Student: The target is an HPt domain-containing protein from a Crocinitomicaceae bacterium: MMQGNTSLVDDLVVHFVNHTPQLIDRFEVSLNAGDWNALFGATQRLMSSFRLLQQTEAIDLLNALNEQQVQIMTVTERSQLCQQLRVAVEEFA

The starting nanobody, numbered sequentially along its chain, is: QVQLVESGGGLVQAGGSLRLSCAASGFTDPILFMYWYRQAPGKEREWVAAILVAFSSTEYADSVKGRFTISRDNAKNTVYLQMNSLKPEDTAVYYCYVKSSGGYWGQGTQVTVSA

Predicted starting complex, target first:
Amino acid sequence: MMQGNTSLVDDLVVHFVNHTPQLIDRFEVSLNAGDWNALFGATQRLMSSFRLLQQTEAIDLLNALNEQQVQIMTVTERSQLCQQLRVAVEEFA
Amino acid sequence: QVQLVESGGGLVQAGGSLRLSCAASGFTDPILFMYWYRQAPGKEREWVAAILVAFSSTEYADSVKGRFTISRDNAKNTVYLQMNSLKPEDTAVYYCYVKSSGGYWGQGTQVTVSA
């Protein structure tokens, strides 16, 4: 039974904080593989998590990605992008 | 039409400061990364600084760390390079570089640091 109180919202947030690092790991695998279809799916799952966590910078980053940009990203750029996503989860927690 | 316009270069004495600007216009795709590079006479173009736009997250070459600061104005699509404690070895043409759906270079602005 859903309850519309602060305790239920806190439980949902704890769940997303605990699982978002796994979503970032899957996103990173897809990004490094250059697999746009898999990356698009991983991006959508991360977007849902970051919206709940109200992480605007992460949402802006994920919204900015397109296939052409992903294809030309260097190893260093991919690593920096993924690290910033992880920092966004840590700063919330 | 994509345009990158650098400004702010000039002649300065060692220990001085300069602020470079790069105004970006005509981009239809979001910009993920903005960069400064430089090229001294007879040398290869080298990376100086980068900013990951969404987070305003910055990175610097070791040779400029602590002296140079990259920043941007979100409202104007303009990136800046604040250069402090300038040295003669900082003398170079400084280039703005923007990654979007492709890579775009500005025409460069000369920085000359006299002893």
């Amino acid at each position: 039974m859903m309850q519309g109180n602060t305790s239920l919202v806190d439980d949902l947030v704890v769940h997303f904080v605990n699982h978002t690092p796994q979503l970032i790991d899957r996103f990173e695998v897809s990004l490094n593989a250059g697999d746009w279809n898999a990356l698009f799916g991983a991006t959508q799952r991360l977007m849902s998590s970051f919206r709940l966590l109200q992480q605007t910078e992460a949402i802006d980053l994920l919204n900015a990605l397109n296939e052409q940009q992903v294809q030309i990203m260097t190893v260093t750029e991919r690593s920096q992008l993924c690290q910033q996503l992880r920092v966004a989860v840590e700063e919330f927690a | 039409q994509v345009q990158l316009v650098e400004s702010g270069g000039g002649l300065v004495q060692a220990g001085g400061s300069l602020r470079l600007s790069c105004a970006a216009s005509g981009f239809t795709d979001p910009i993920l990364f903005m960069y400064w590079y430089r090229q001294a006479p007879g040398k290869e173009r080298e990376w100086v600084a980068a900013i990951l736009v969404a987070f305003s997250s910055t990175e610097y070459a070791d040779s400029v760390k602590g002296r140079f600061t990259i920043s941007r104005d979100n409202a104007k699509n303009t990136v800046y390079l604040q250069m402090n404690s300038l040295k003669p070895e900082d003398t170079a043409v400084y280039y703005c570089y923007v990654k979007s759906s492709g890579g775009y270079w500005g025409q460069g602005t000369q920085v000359t640091v006299s002893a």

How does it sit?

Tutor: Structures and binding outcomes here come from computation, not measurement. The nanobody meets a largely helical face. CDR1 lies against the target's Ala64, Leu65, Gln69 and Glu77, CDR2 around its Leu61 and Gln84, and CDR3 by its Gln68, Ile72 and Glu77.

Student: What about glycine in place of the binder's Ser101, which rests against target Gln68?

Tutor: Predicted affinity is lower. Glycine only grazes Gln68 and Gln69, and may leave CDR3 too flexible.

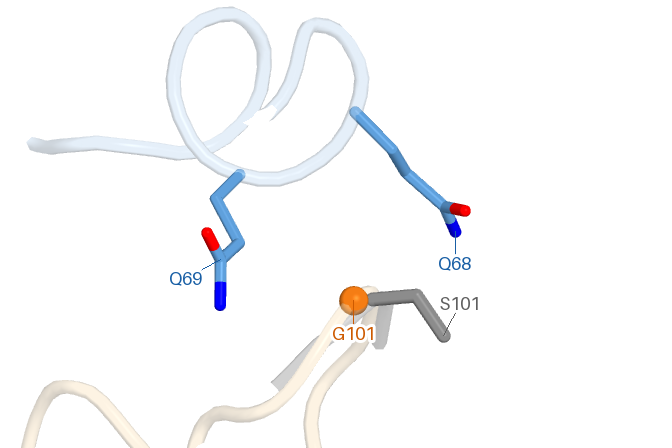
Glycine in place of Ser101 near Gln68 and Gln69, with the old side chain gray, the new residue orange and target residues blue. Only one of the repeated predictions is pictured each time, with dashes for its possible hydrogen bonds; the text goes by what most predictions agree on, which may be fewer bonds.

Student: Next come isoleucine in place of Leu32, histidine in place of Tyr35 and histidine in place of Ser57. Leu32 touches target Ala64, Leu65 and Gln69; the others hydrogen-bond to Glu77 and Gln84, respectively.

Tutor: Predicted binding is stronger, making this the reference, the design to beat. Ile32 also reaches Met73, both histidines keep those bonds, and His35 adds contact with Glu77. The binder's Glu59 now meets Gln80. Closer packing may help, but no substitution can claim sole credit.

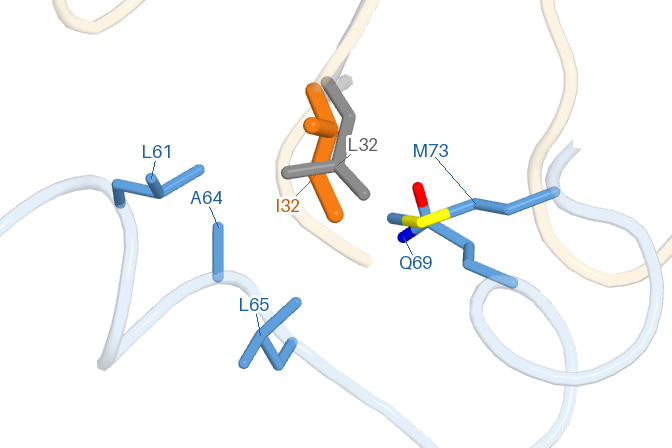
Isoleucine in place of Leu32, with target Ala64, Leu65, Gln69 and Met73.

Student: And tryptophan in place of Phe55, with arginine in place of Ser100? Phe55 nestles among target Glu57, Ala58, Leu61 and Gln84; Ser100 brushes Gln68, Gln69 and Ile72.

Tutor: That gives a large predicted loss. No reliable bound arrangement emerges, so contacts cannot explain it.

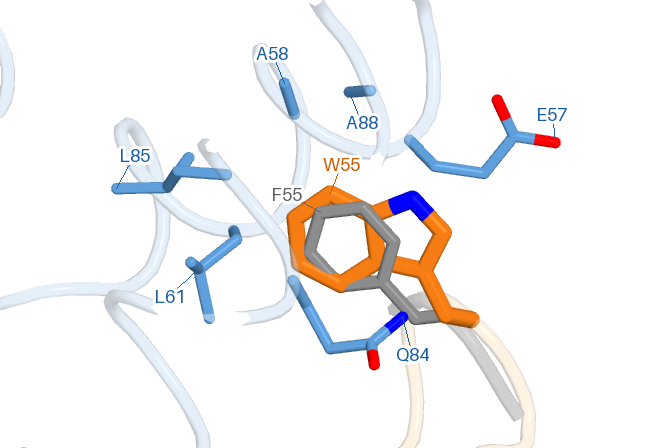
Tryptophan in place of Phe55, with target Glu57, Ala58, Leu61 and Gln84.

Student: What about tryptophan in place of Phe55 alone, in that same patch?

Tutor: The modelled interaction gets weaker. Tryptophan adds target Leu85, but the binder's Ala54 loses Asp60 and its His57 loses the Gln84 hydrogen bond. The bigger ring probably displaces its neighbors. The previous, steeper drop suggests Arg100 contributes there too.

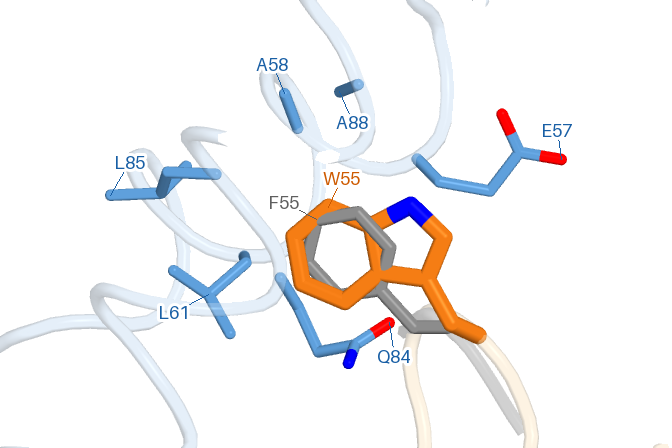
Tryptophan in place of Phe55, with target Leu61, Gln84 and Leu85.

Student: Now arginine in place of Lys99 and asparagine in place of the lightly engaged Ser100. Lys99 touches target Ile72, bonds to its backbone and salt-bridges Glu77.

Tutor: This pair is expected to enhance affinity and joins the reference. Arg99 gives up the backbone bond but keeps the salt bridge and reaches Thr74, while Asn100 hydrogen-bonds to Gln69. Either new contact could matter.

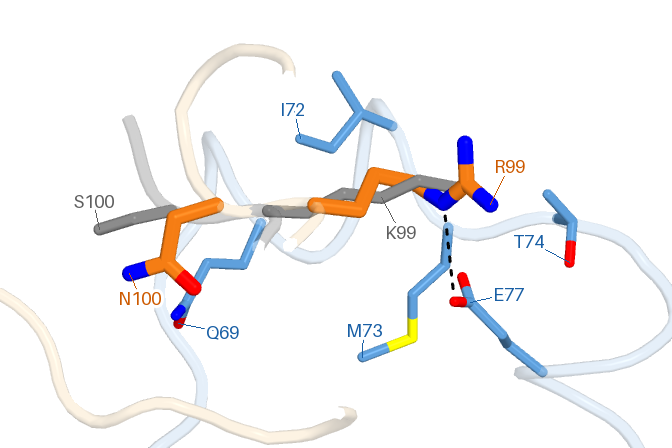
Arginine in place of Lys99 and asparagine in place of Ser100, with target Gln69, Ile72, Thr74 and Glu77.

Student: How about leucine in place of Asp29 and tyrosine in place of Pro30? Asp29 hydrogen-bonds to target Asn66; Pro30 touches Ala64 and bonds through its backbone to Gln69.

Tutor: Predicted affinity is much lower. Both bonds disappear, though Tyr30 still meets Ala64. Leucine's side chain cannot hydrogen-bond, and removing proline may loosen CDR1.

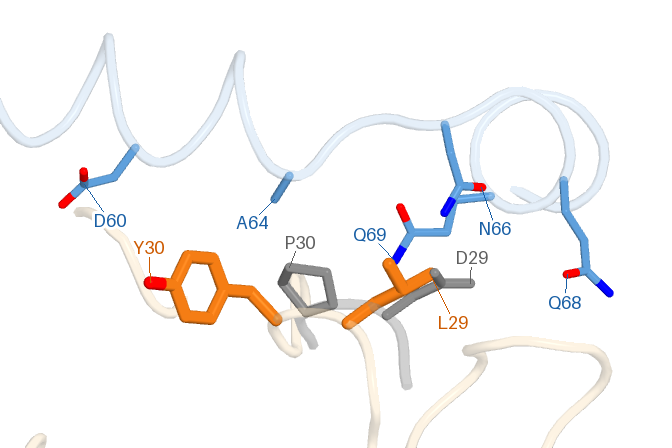
Leucine in place of Asp29 and tyrosine in place of Pro30, with target Ala64, Asn66 and Gln69.

Student: Suppose leucine returns in place of Ile32, which contacts target Ala64, Leu65 and Gln69?

Tutor: That is expected to reduce affinity. Leucine touches the same residues, and the binder's Leu52 even gains Leu61, so contacts don't explain it. Isoleucine's branching may simply fit better.

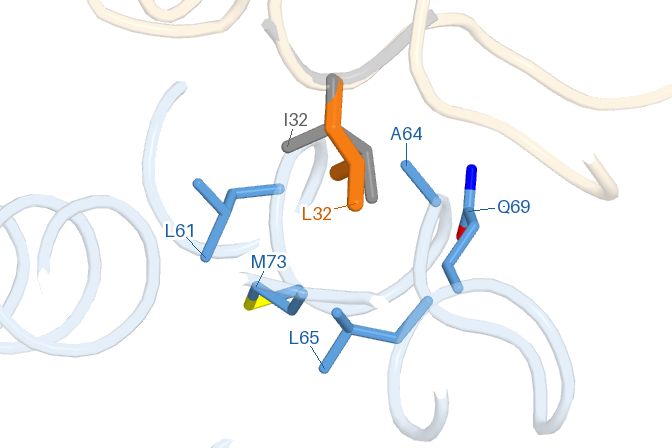
Leucine in place of Ile32, with target Leu61, Ala64, Leu65 and Gln69.

Student: And leucine in place of Ile32 together with lysine in place of Pro30, beside target Ala64 and Gln69?

Tutor: Predicted binding is far weaker. Both positions keep their partners, although the binder's Phe33 loses Gln80. The drop exceeds that for leucine alone, suggesting proline's rigidity matters.

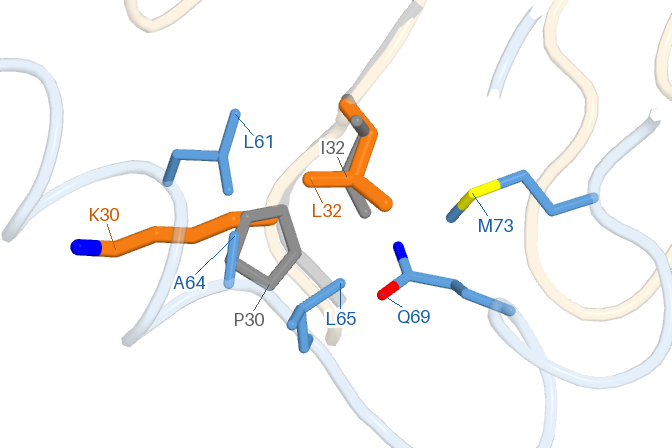
Leucine in place of Ile32 and lysine in place of Pro30, with target Ala64, Leu65 and Gln69.

Student: Another candidate has valine in place of Ala54, serine in place of His57 and leucine in place of Arg99. Ala54 touches target Asp60 and Leu61, His57 bonds to Gln80 and Gln84, and Arg99 meets Ile72, Thr74 and Glu77.

Tutor: It shows a predicted loss. Val54 shifts to target Glu57, Ser57 keeps both partners, and Leu99 lies against Ile72 and Met73. The salt bridge goes, as do CDR1's bonds to Asn66 and Gln69, probably outweighing new contacts elsewhere.

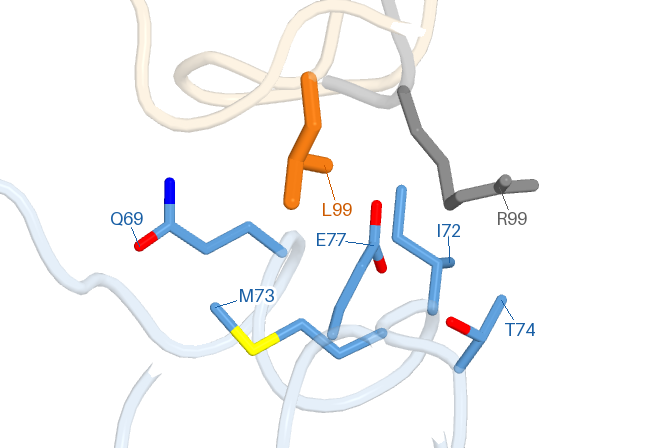
Leucine in place of Arg99, with target Ile72, Met73, Thr74 and Glu77.

Student: What does tyrosine do in place of Asp29, the partner of target Asn66?

Tutor: The modelled interaction gets stronger, so the reference takes Tyr29. It lies against Asn66 and Gln68 and hydrogen-bonds to Gln68. A broad ring with a polar tip seems to suit these amides, even though the binder's Asn100 now touches Gln69 without bonding.

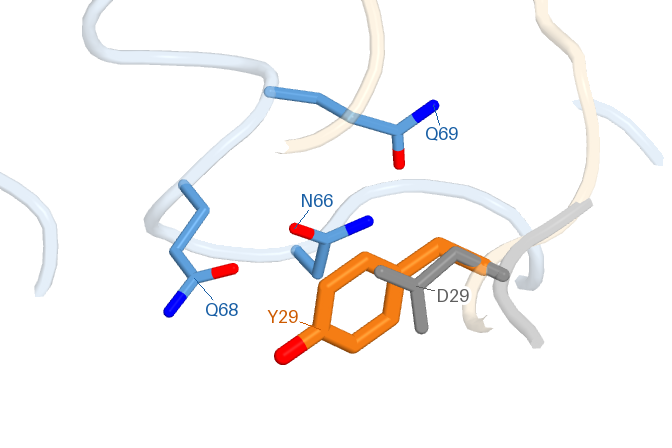
Tyrosine in place of Asp29, with target Asn66 and Gln68.

Student: Consider tyrosine in place of Ser101 and serine in place of Gly102, which now just skim target Gln68 and Ile72, respectively.

Tutor: Predicted affinity falls. Tyr101 leans on Gln68, while Ser102 finds no steady partner. The binder's Tyr29 loses Gln68 and Pro30 loses its Gln69 bond, so the two tyrosines may compete for space.

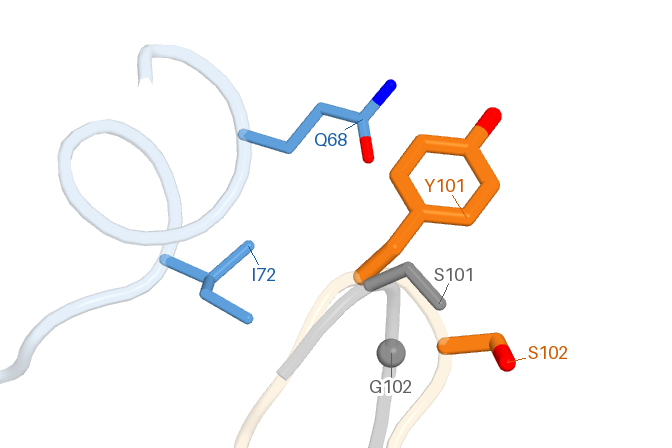
Tyrosine in place of Ser101 and serine in place of Gly102, with target Gln68 and Ile72.

Student: What about tyrosine in place of His57, tyrosine in place of Glu59 and histidine in place of Arg99? The originals bond to target Gln84, touch Gln80 and salt-bridge Glu77, respectively.

Tutor: The predicted loss is large. The tyrosines retain contact, but the Gln84 bond vanishes, and His99 offers Glu77 a hydrogen bond instead of a salt bridge. Both changes may contribute.

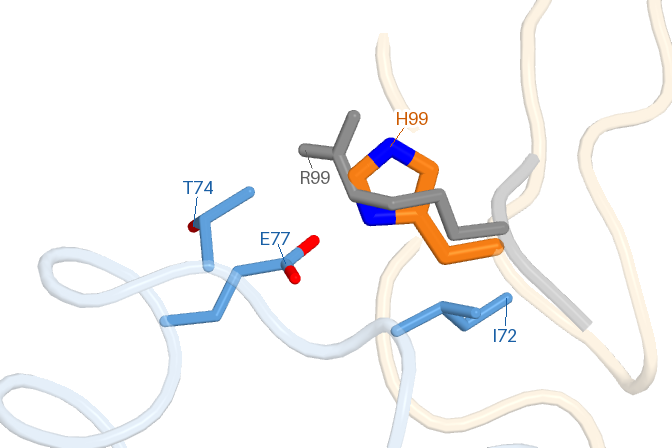
Histidine in place of Arg99, with target Ile72 and Glu77.

Student: And arginine alone in place of His57, which touches and bonds to target Gln84?

Tutor: Predicted binding is weaker. Arginine preserves both interactions, leaving the cause unclear; its length or charge may suit this spot less well.

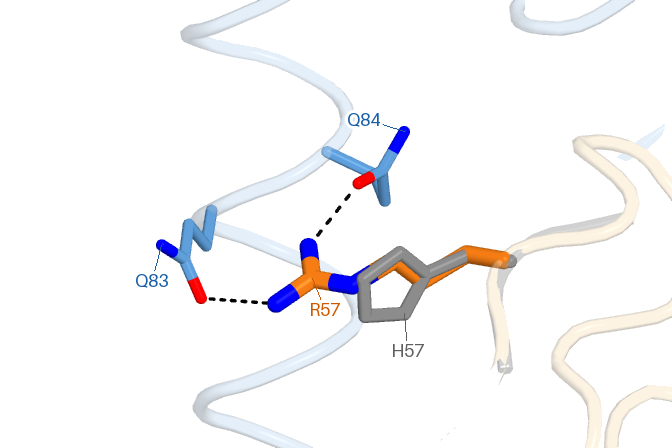
Arginine in place of His57, with target Gln83 and Gln84.

Student: How does leucine alone fare in place of Arg99, which touches target Ile72 and pairs with Glu77?

Tutor: It is expected to reduce affinity sharply. Leucine contacts Ile72 and Met73 but cannot pair with Glu77, and the binder's Tyr29 loses Asn66 and Gln68. The salt bridge may help position the whole interface.

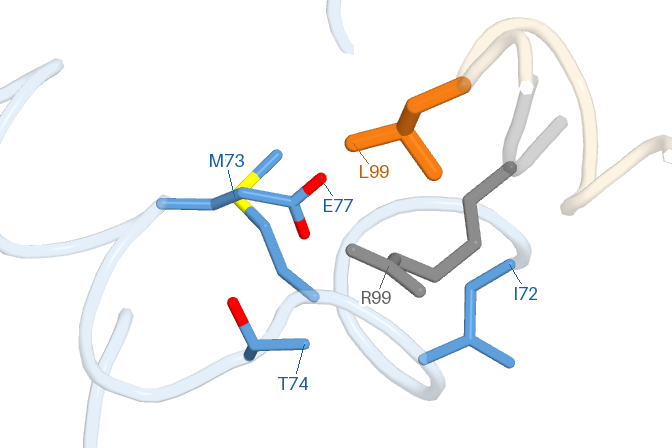
Leucine in place of Arg99, with target Ile72, Met73 and Glu77.

Student: Then histidine in place of Tyr29, beside target Asn66 and Gln68, with valine in place of Arg99, the partner of Glu77?

Tutor: The modelled interaction gets much weaker. His29 hardly reaches Asn66, Val99 keeps only Ile72, and the binder's Pro30 and Asn100 lose their hold on Gln69. Both replacements seem too short, and valine lacks charge.

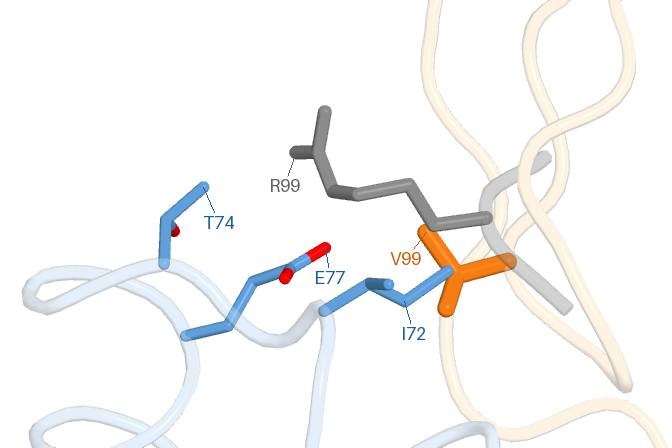
Valine in place of Arg99, with target Ile72, Thr74 and Glu77.

Student: And methionine in place of Arg99, between target Ile72 and Glu77?

Tutor: Predicted affinity is far lower. Methionine keeps Ile72 but has no salt bridge, and the binder's Asn100 loses Gln69. Length without charge apparently falls short.

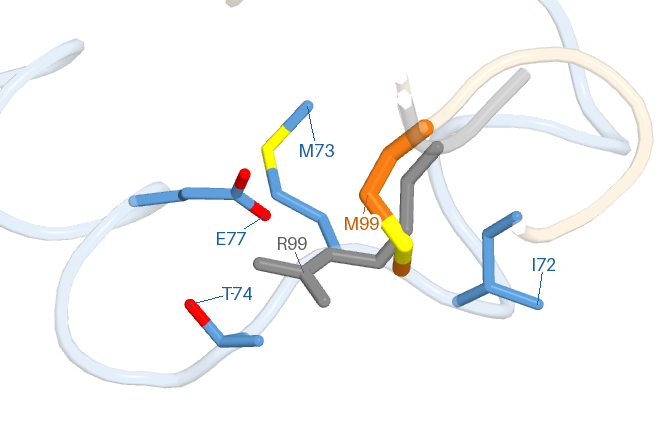
Methionine in place of Arg99, with target Ile72 and Glu77.

Student: Which design comes out best overall?

Tutor: The one carrying Tyr29, Ile32, His35, His57, Arg99 and Asn100. Its modelled interface is confident, and predicted binding is far stronger than at the start.

Its sequence is: QVQLVESGGGLVQAGGSLRLSCAASGFTYPIIFMHWYRQAPGKEREWVAAILVAFSHTEYADSVKGRFTISRDNAKNTVYLQMNSLKPEDTAVYYCYVRNSGGYWGQGTQVTVSA

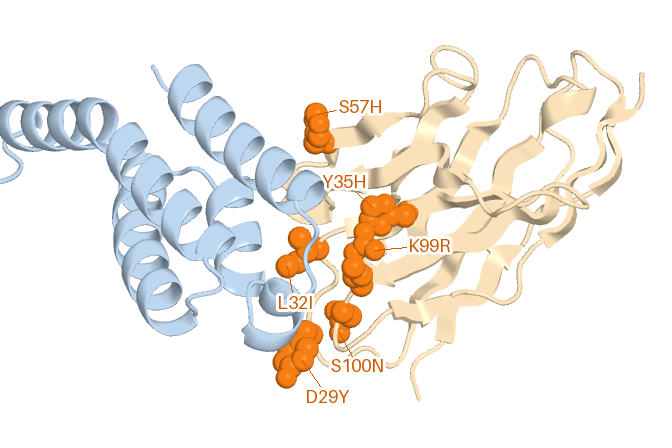
The final complex, target pale blue and binder pale orange, with side chains that differ from the start as orange spheres.

Student: So what does this target want from a binder?

Tutor: The predictions favor a long, positive side chain at binder position 99, spanning target Ile72 and Glu77. In CDR1 they favor tyrosine at 29 against Asn66 and Gln68, rigid proline at 30, and branched isoleucine at 32 over Ala64 and Leu65. In CDR2 they favor phenylalanine at 55 beside Leu61 and a compact hydrogen-bonding residue at 57 for Gln84. His35 by Glu77 and Asn100 by Gln69 belong to the favored design, though neither is tested alone.

The predictions argue against removing the charge at 99, replacing Pro30, enlarging 55 or 57, and putting glycine at 101. Tyrosine at 101 with serine at 102 is also disfavored: an added contact can cost a neighbor its own.